Nanobody design against the Vivid PAS protein VVD

The target was the Vivid PAS protein VVD from Drepanopeziza brunnea f. sp. 'multigermtubi'.

Target sequence: MNGYPSENQQRNLQQPFFEMQDAAAAGGQYGGDSNIFSQIKDLYAPSGIDVLNILLAVKCRPNPQIDIGNIDSGVALVLCDADDLDNPIVYCSEPFMSLTGYDSADIIGKNCRFLQHPPGQKCADRDIISTNSAARRKVKHNNLHGMESQTRFVNFRIDGSRFNNILTLIPVHWEGRNYIVGLQADEGRIYR

Starting nanobody, numbered sequentially like the target: EVQLAESGGGLVEPGGSLRLSCAASGRTFSNYILGWGRQAPGKQRELVATILTDGSTSYVDSVKGRFTISRDNAKNTVYLQMNSLKPEDTAVYYCNAQTIAGGGGLYDSWGQGTQVTVSS

A model of the two together, with the target as the first chain:
Amino acid sequence: MNGYPSENQQRNLQQPFFEMQDAAAAGGQYGGDSNIFSQIKDLYAPSGIDVLNILLAVKCRPNPQIDIGNIDSGVALVLCDADDLDNPIVYCSEPFMSLTGYDSADIIGKNCRFLQHPPGQKCADRDIISTNSAARRKVKHNNLHGMESQTRFVNFRIDGSRFNNILTLIPVHWEGRNYIVGLQADEGRIYR
Amino acid sequence: EVQLAESGGGLVEPGGSLRLSCAASGRTFSNYILGWGRQAPGKQRELVATILTDGSTSYVDSVKGRFTISRDNAKNTVYLQMNSLKPEDTAVYYCNAQTIAGGGGLYDSWGQGTQVTVSS
Repeated sequence: MNGYPSENQQRNLQQPFFEMQDAAAAGGQYGGDSNIFSQIKDLYAPSGIDVLNILLAVKCRPNPQIDIGNIDSGVALVLCDADDLDNPIVYCSEPFMSLTGYDSADIIGKNCRFLQHPPGQKCADRDIISTNSAARRKVKHNNLHGMESQTRFVNFRIDGSRFNNILTLIPVHWEGRNYIVGLQADEGRIYR
Repeated sequence: EVQLAESGGGLVEPGGSLRLSCAASGRTFSNYILGWGRQAPGKQRELVATILTDGSTSYVDSVKGRFTISRDNAKNTVYLQMNSLKPEDTAVYYCNAQTIAGGGGLYDSWGQGTQVTVSS
């Protein structure tokens, strides 16, 4: 059914998100769905979100503004629900957990800003607060203009150590819902 | 893959200025994190300046206030304006492009380099 009101909506309302409606239709269902497949899906994407097809849609997006390299299971990434209150994280990759030291129970449901503070407290360093405030304004500006963003944040791992996170945000529209894919890179971690 | 070609190096007296240029070709230039690094004799290569796709910049402390990185996406060119040069700035300067890598880090690619010598 997915009729073509989105055709007019995309032309008239917003162009920064791309849609892969045909990929969503190819998502398939398993005959007689087993509890085991539902449980695995809930473990890796507890909200039932089709993370793999969303990431494929990001990889194949028609007008990329930022070079994101190859997205695969090795990339430190999160998926945020942009239509839910405060854009909560609904999926995080294993490399994201390794990079930050947090596990999924600490990450899912939170806004990514929690990384801007040491564990269990608010950051009090005025230079860090100023840097992160300027970065948040840039992200907000690009989001309002439907643009991808790539911005440097000062982030903290669970052990309290800090790193400069090159945070790349890619908005994506999937099956009638808006998401943001967040890609993280420690600026001090260079591979050759 | 992006290809990088540096120019603008040379010999300059202490306190002088140089402007390095790097022409980038291949994929769309505006999509990359760009930077300048340097390698002095006997030392490891270090990034000294970066510029993100949003135009924001970062510098190592030793060059803050003296060096300015900029990009001109229309010309596929990144620049490093170097002022108040010191003998300690003597190095081969390399253009750099970065992209997201696995493991929470970045891959980088480097140009061939251009020599900068600050000597009385």

All structures and effects on binding described here were computed, and none was measured.

Leu106Pro/Asp108Glu, in CDR3, ranked far worse than the starting nanobody. Leu106 had packed against the target's Ala185 and Ile190 and made backbone hydrogen bonds with its Arg189 and Tyr191. Proline, which has no amide hydrogen to donate, kept no steady contact. Glu108 lost the aspartate's salt bridge to target Arg192, and the binder shifted, probably because this backbone pairing had been disrupted.

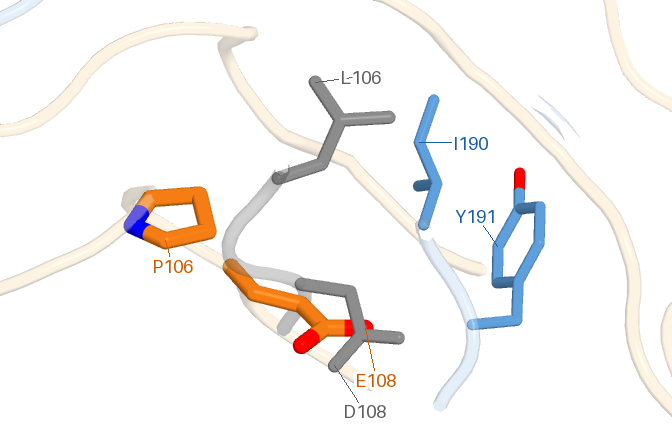
Leu106Pro/Asp108Glu beside target Ile190 and Tyr191, with old side chains in gray, new ones in orange and target residues in blue. Only one of the repeated predictions is pictured each time, with dashes for its possible hydrogen bonds; the discussion ignores those that don't recur across predictions.

With Thr50Lys/Leu106Arg, computed binding went down sharply, and the complex could not be modelled reliably. Thr50 in CDR2 had hydrogen-bonded to target Arg152, so a lysine there may have been repelled. Arginine at 106 also put a charge where leucine had made nonpolar contacts.

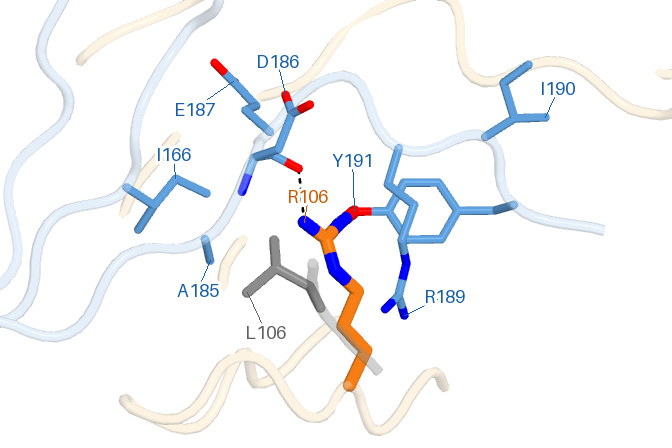
Leu106Arg with target Ile166, Ala185, Glu187 and Ile190.

Tyr32Phe/Leu52Asp was a much poorer predicted binder, again without a dependable structure. Tyr32 in CDR1 had rested against target Asp67, and Leu52 in CDR2 against target Thr151, Arg152 and Ile166. Phenylalanine removed only a hydroxyl, whereas aspartate replaced a hydrophobic side chain with a short, charged one, making it the likelier cause.

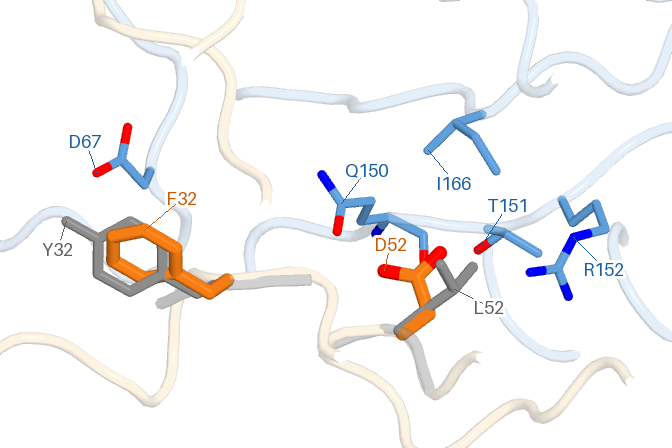
Tyr32Phe/Leu52Asp laid onto the earlier pose, with target Asp67, Arg152 and Ile166.

Ile100Asp/Gly104Arg was predicted to destabilize the complex. In CDR3, Ile100 had packed on the target's Ile68 and Leu183, hydrophobic partners poorly suited to aspartate, which made no lasting contact. Arg104 found a salt bridge with target Asp72, but the binder moved and the glycine's backbone hydrogen bond to target Asp186 disappeared.

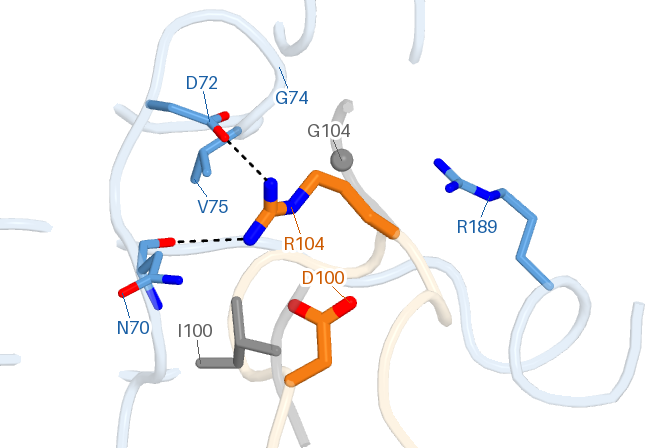
Ile100Asp/Gly104Arg with target Asn70, Asp72 and Gly74.

Ser56Gly/Tyr107Arg improved predicted binding and became the running best. Position 56 in CDR2 only grazed the target's Lys138 and Arg152, before and after. Arg107 in CDR3 lay against target Tyr191 as the tyrosine had, and added a hydrogen bond to the backbone of target Arg192. That bond could explain the gain, although neither mutation was tested alone.

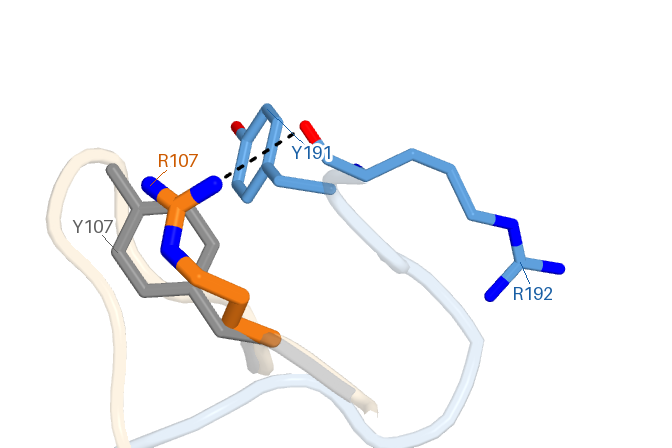
Tyr107Arg with target Tyr191 and Arg192.

Computed binding fell steeply with Gly104Val/Leu106Ile. Val104 lost the backbone bond to target Asp186, and Ile106 merely brushed target Ala185, without leucine's backbone pairing. The binder shifted, and its Gly103 also lost hydrogen bonds. Both new side chains branch next to the backbone and may have crowded this closely fitted stretch of CDR3.

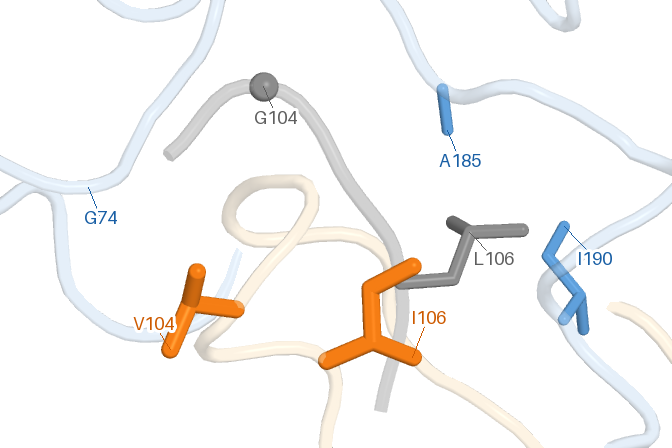
Gly104Val/Leu106Ile with target Gly74, Ala185 and Ile190.

Asn31Thr/Tyr32Asn, in CDR1, ranked better and was carried forward. Thr31 kept asparagine's packing on the target's Gln65, Ile66 and Asp67, along with the backbone bond to that aspartate. Asn32 gave up tyrosine's hydrogen bond and most of its contact with target Asp67, and binder Asp108 lost its salt bridge. The contacts did not account for the improvement.

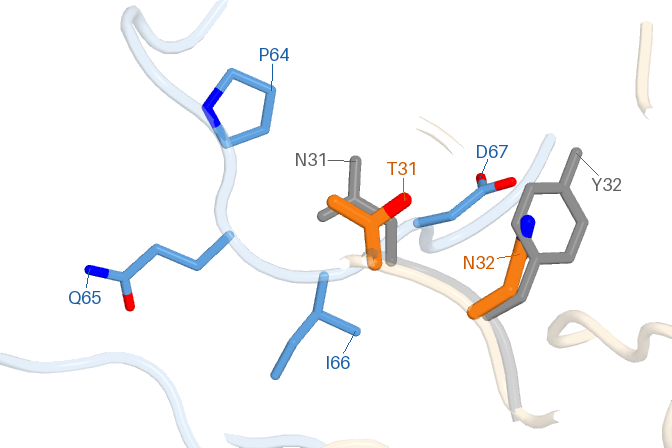
Asn31Thr/Tyr32Asn with target Pro64, Gln65, Ile66 and Asp67.

Gly105Leu/Arg107Ile was predicted to destabilize the complex severely. In the running best, both CDR3 positions had only lightly touched the target, around its Tyr191, and neither replacement held a contact. The binder moved, taking Thr31 away from target residues 65 to 67. The loss of such light contacts did not by itself explain so large a drop.

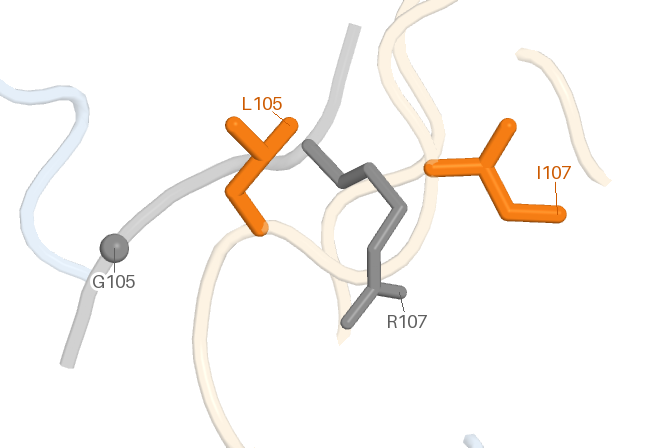
Gly105Leu/Arg107Ile, with no target residue near enough to be drawn.

Thr57Gln/Gln98Ile reduced predicted binding. Little changed locally: position 57 in CDR2 kept its backbone hydrogen bond to target Arg152, and position 98 in CDR3 still just reached target Ile190. However, the binder shifted and its Ile100 left the target's Ile68, Thr168 and Leu183, so the cost may have been indirect.

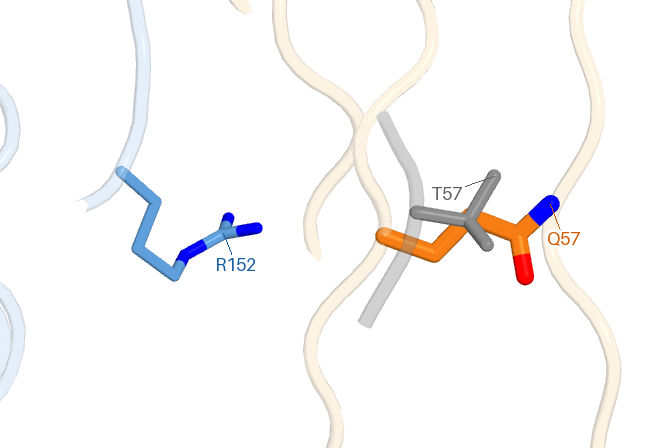
Thr57Gln with target Arg152.

Ser30Asp/Gly103Val was a poorer predicted binder than the running best. Position 30 in CDR1 remained peripheral, near target Gln65. Val103 kept glycine's backbone bond to target Gly74 but lost those to the target's Arg189 and Tyr191, perhaps because a branched side chain fitted poorly in the loop.

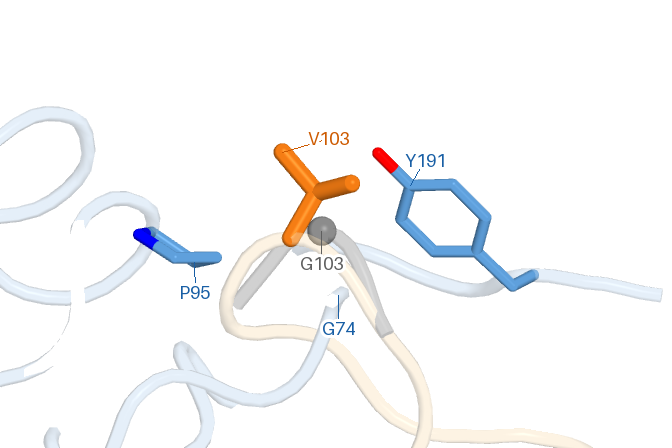
Gly103Val with target Gly74, Pro95 and Tyr191.

Computed binding went down with Leu52Ile/Ala101Val. Ile52 still packed on the target's Thr151 and Arg152 but no longer reached its Ile166, suggesting that shape mattered here as well as hydrophobicity. Val101 in CDR3 made fuller contact with target Tyr191 than alanine had, while binder Thr31 lost its backbone bond to target Asp67.

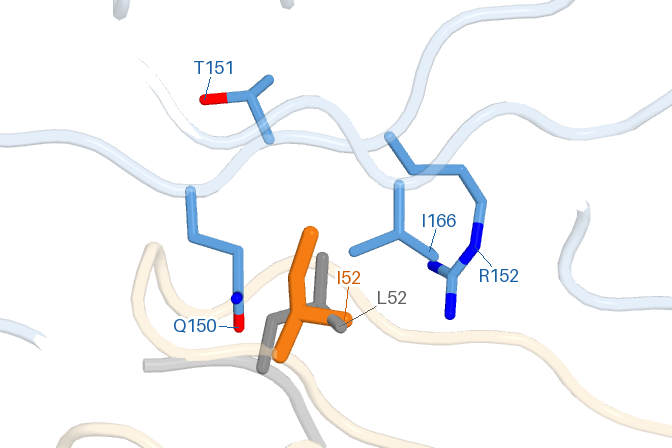
Leu52Ile with target Gln150, Thr151, Arg152 and Ile166.

Asn32Arg/Gly102Asn was predicted to stabilize the complex and became the running best. Arg32 turned a glancing contact with target Asp67 into packing and a salt bridge. In CDR3, where Gly102 had hardly met the target, asparagine hydrogen-bonded to the side chain and backbone of target Asp72 and to the backbone of target Val75. Both mutations supplied donors to an acidic region, and either could have contributed.

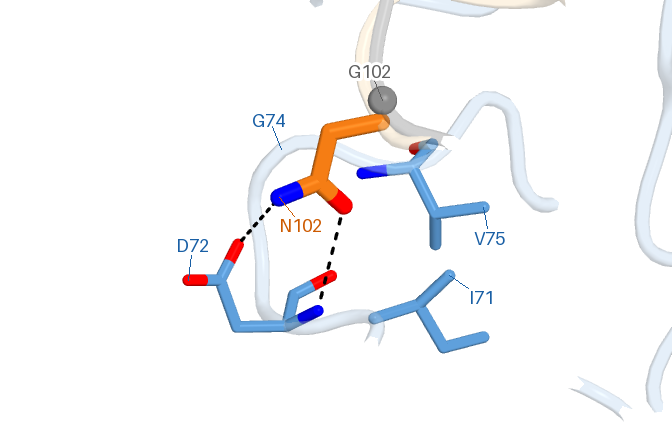
Gly102Asn with target Ile71, Asp72, Gly74 and Val75.

Asn102Gly/Gly105Arg left predicted binding essentially unchanged and was not kept. Restoring glycine removed the hydrogen bonds to the target's Asp72 and Val75, while Arg105 gained packing on its Arg189, Ile190 and Tyr191. These changes may have offset each other, or both may have mattered little. Position 105 could evidently hold a large side chain in the model.

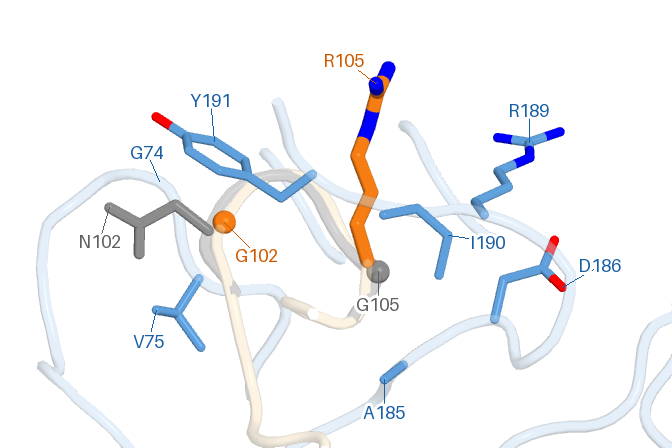
Asn102Gly/Gly105Arg with target Gly74, Val75, Arg189, Ile190 and Tyr191.

Arg32Tyr/Leu52Arg ranked far worse. Tyr32 exchanged the salt bridge with target Asp67 for a hydrogen bond. Arg52 lost leucine's packing and placed a positive charge close to target Arg152, which also lost its bond to binder Thr50. Since tyrosine had been accommodated at 32 in earlier designs, the mutation at 52 was the more probable cause.

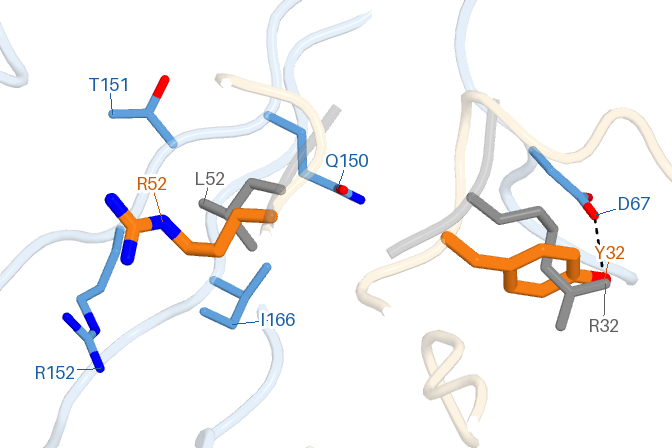
Arg32Tyr/Leu52Arg with target Asp67, Thr151, Arg152 and Ile166.

Ile100Pro/Gly103Ser ranked about level with the running best, which stayed in place. Ile100 had contacted the target's Ile68, Ile71, Thr168 and Leu183, and proline retained only the first of these. Ser103 preserved glycine's backbone hydrogen bonds and added packing on target Tyr191, possibly making up for the smaller hydrophobic contact.

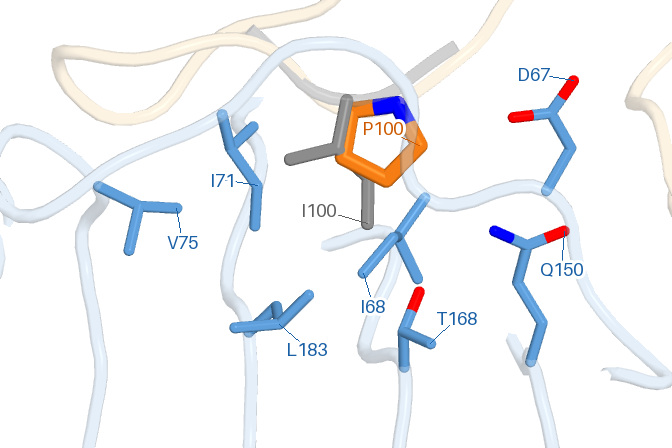
Ile100Pro with target Ile68, Ile71, Thr168 and Leu183.

Computed binding hardly moved with Thr50Tyr/Gly103His, and the design was not adopted. Tyr50 kept a hydrogen bond to target Arg152, added one to target Glu187 and packed on the target's Ile166, Ile190 and Tyr191. As the binder shifted, His103 traded glycine's backbone bonds for a hydrogen bond to target Asp72, and binder Asn102 lost its own bonds to that residue. Gains and losses appeared to balance.

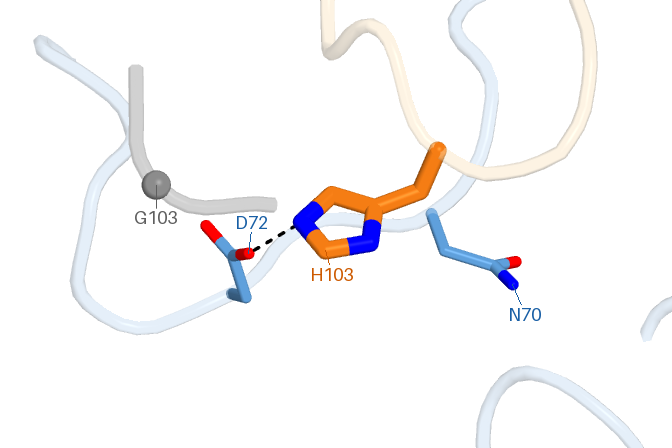
Gly103His with target Asn70 and Asp72.

Ile33Glu/Leu106Trp greatly reduced predicted binding and gave no trustworthy placement of the binder. Ile33 in CDR1 had packed on target Gln150, and glutamate introduced a charge there. Tryptophan may have been too bulky for leucine's place among the target's Ala185, Glu187 and Ile190.

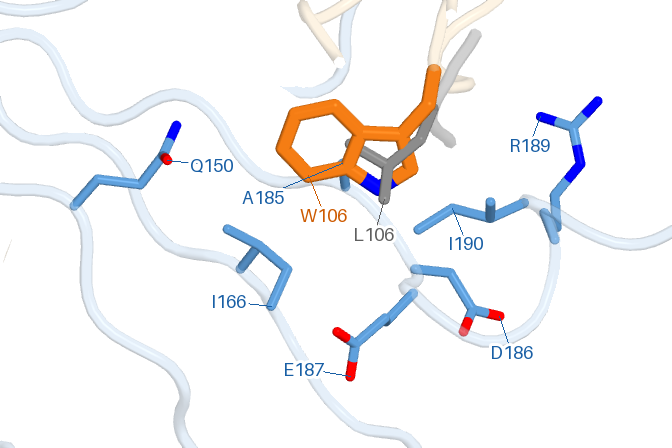
Leu106Trp with target Ala185, Glu187, Arg189 and Ile190.

The best design overall was the one produced by Asn32Arg/Gly102Asn. Relative to the start it carried Asn31Thr/Tyr32Arg/Ser56Gly/Gly102Asn/Tyr107Arg. It ranked far better than the starting nanobody, and its interface was predicted with confidence.

Final sequence: EVQLAESGGGLVEPGGSLRLSCAASGRTFSTRILGWGRQAPGKQRELVATILTDGGTSYVDSVKGRFTISRDNAKNTVYLQMNSLKPEDTAVYYCNAQTIANGGGLRDSWGQGTQVTVSS

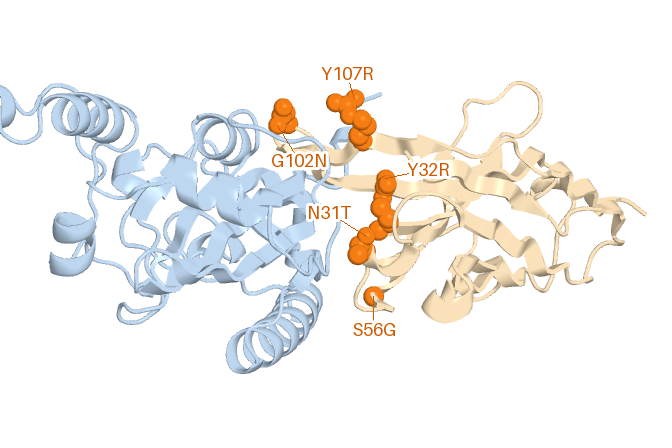
The final complex, with the target in pale blue, the binder in pale orange and side chains that differ from the start as orange spheres.

Against this target, the predictions favored a CDR3 that paired its backbone with the target's Asp186, Arg189 and Tyr191, using Gly104 and Leu106. Every design that replaced either residue ranked worse, as did every design that replaced Leu52 on the target's Thr151, Arg152 and Ile166. Mutations always came in pairs, so these preferences are inferred, but they point to leucine's particular shape at both 52 and 106. Binder position 100 suited a nonpolar side chain facing target Ile68, and glycine or serine at 103 preserved that position's backbone bonds.

Around this core, the predictions favored positive or hydrogen-bonding side chains: binder Arg27 and Arg32 at target Asp67, Asn102 at target Asp72, and Arg107 at the target's C-terminal backbone. Binder Thr50 bonded to target Arg152, and Asp54 paired with target Lys138. The changes to avoid were a positive charge beside target Arg152, charges in place of the hydrophobic residues at binder positions 52, 100 and 106, and valine or isoleucine in the CDR3 stretch from 103 to 107.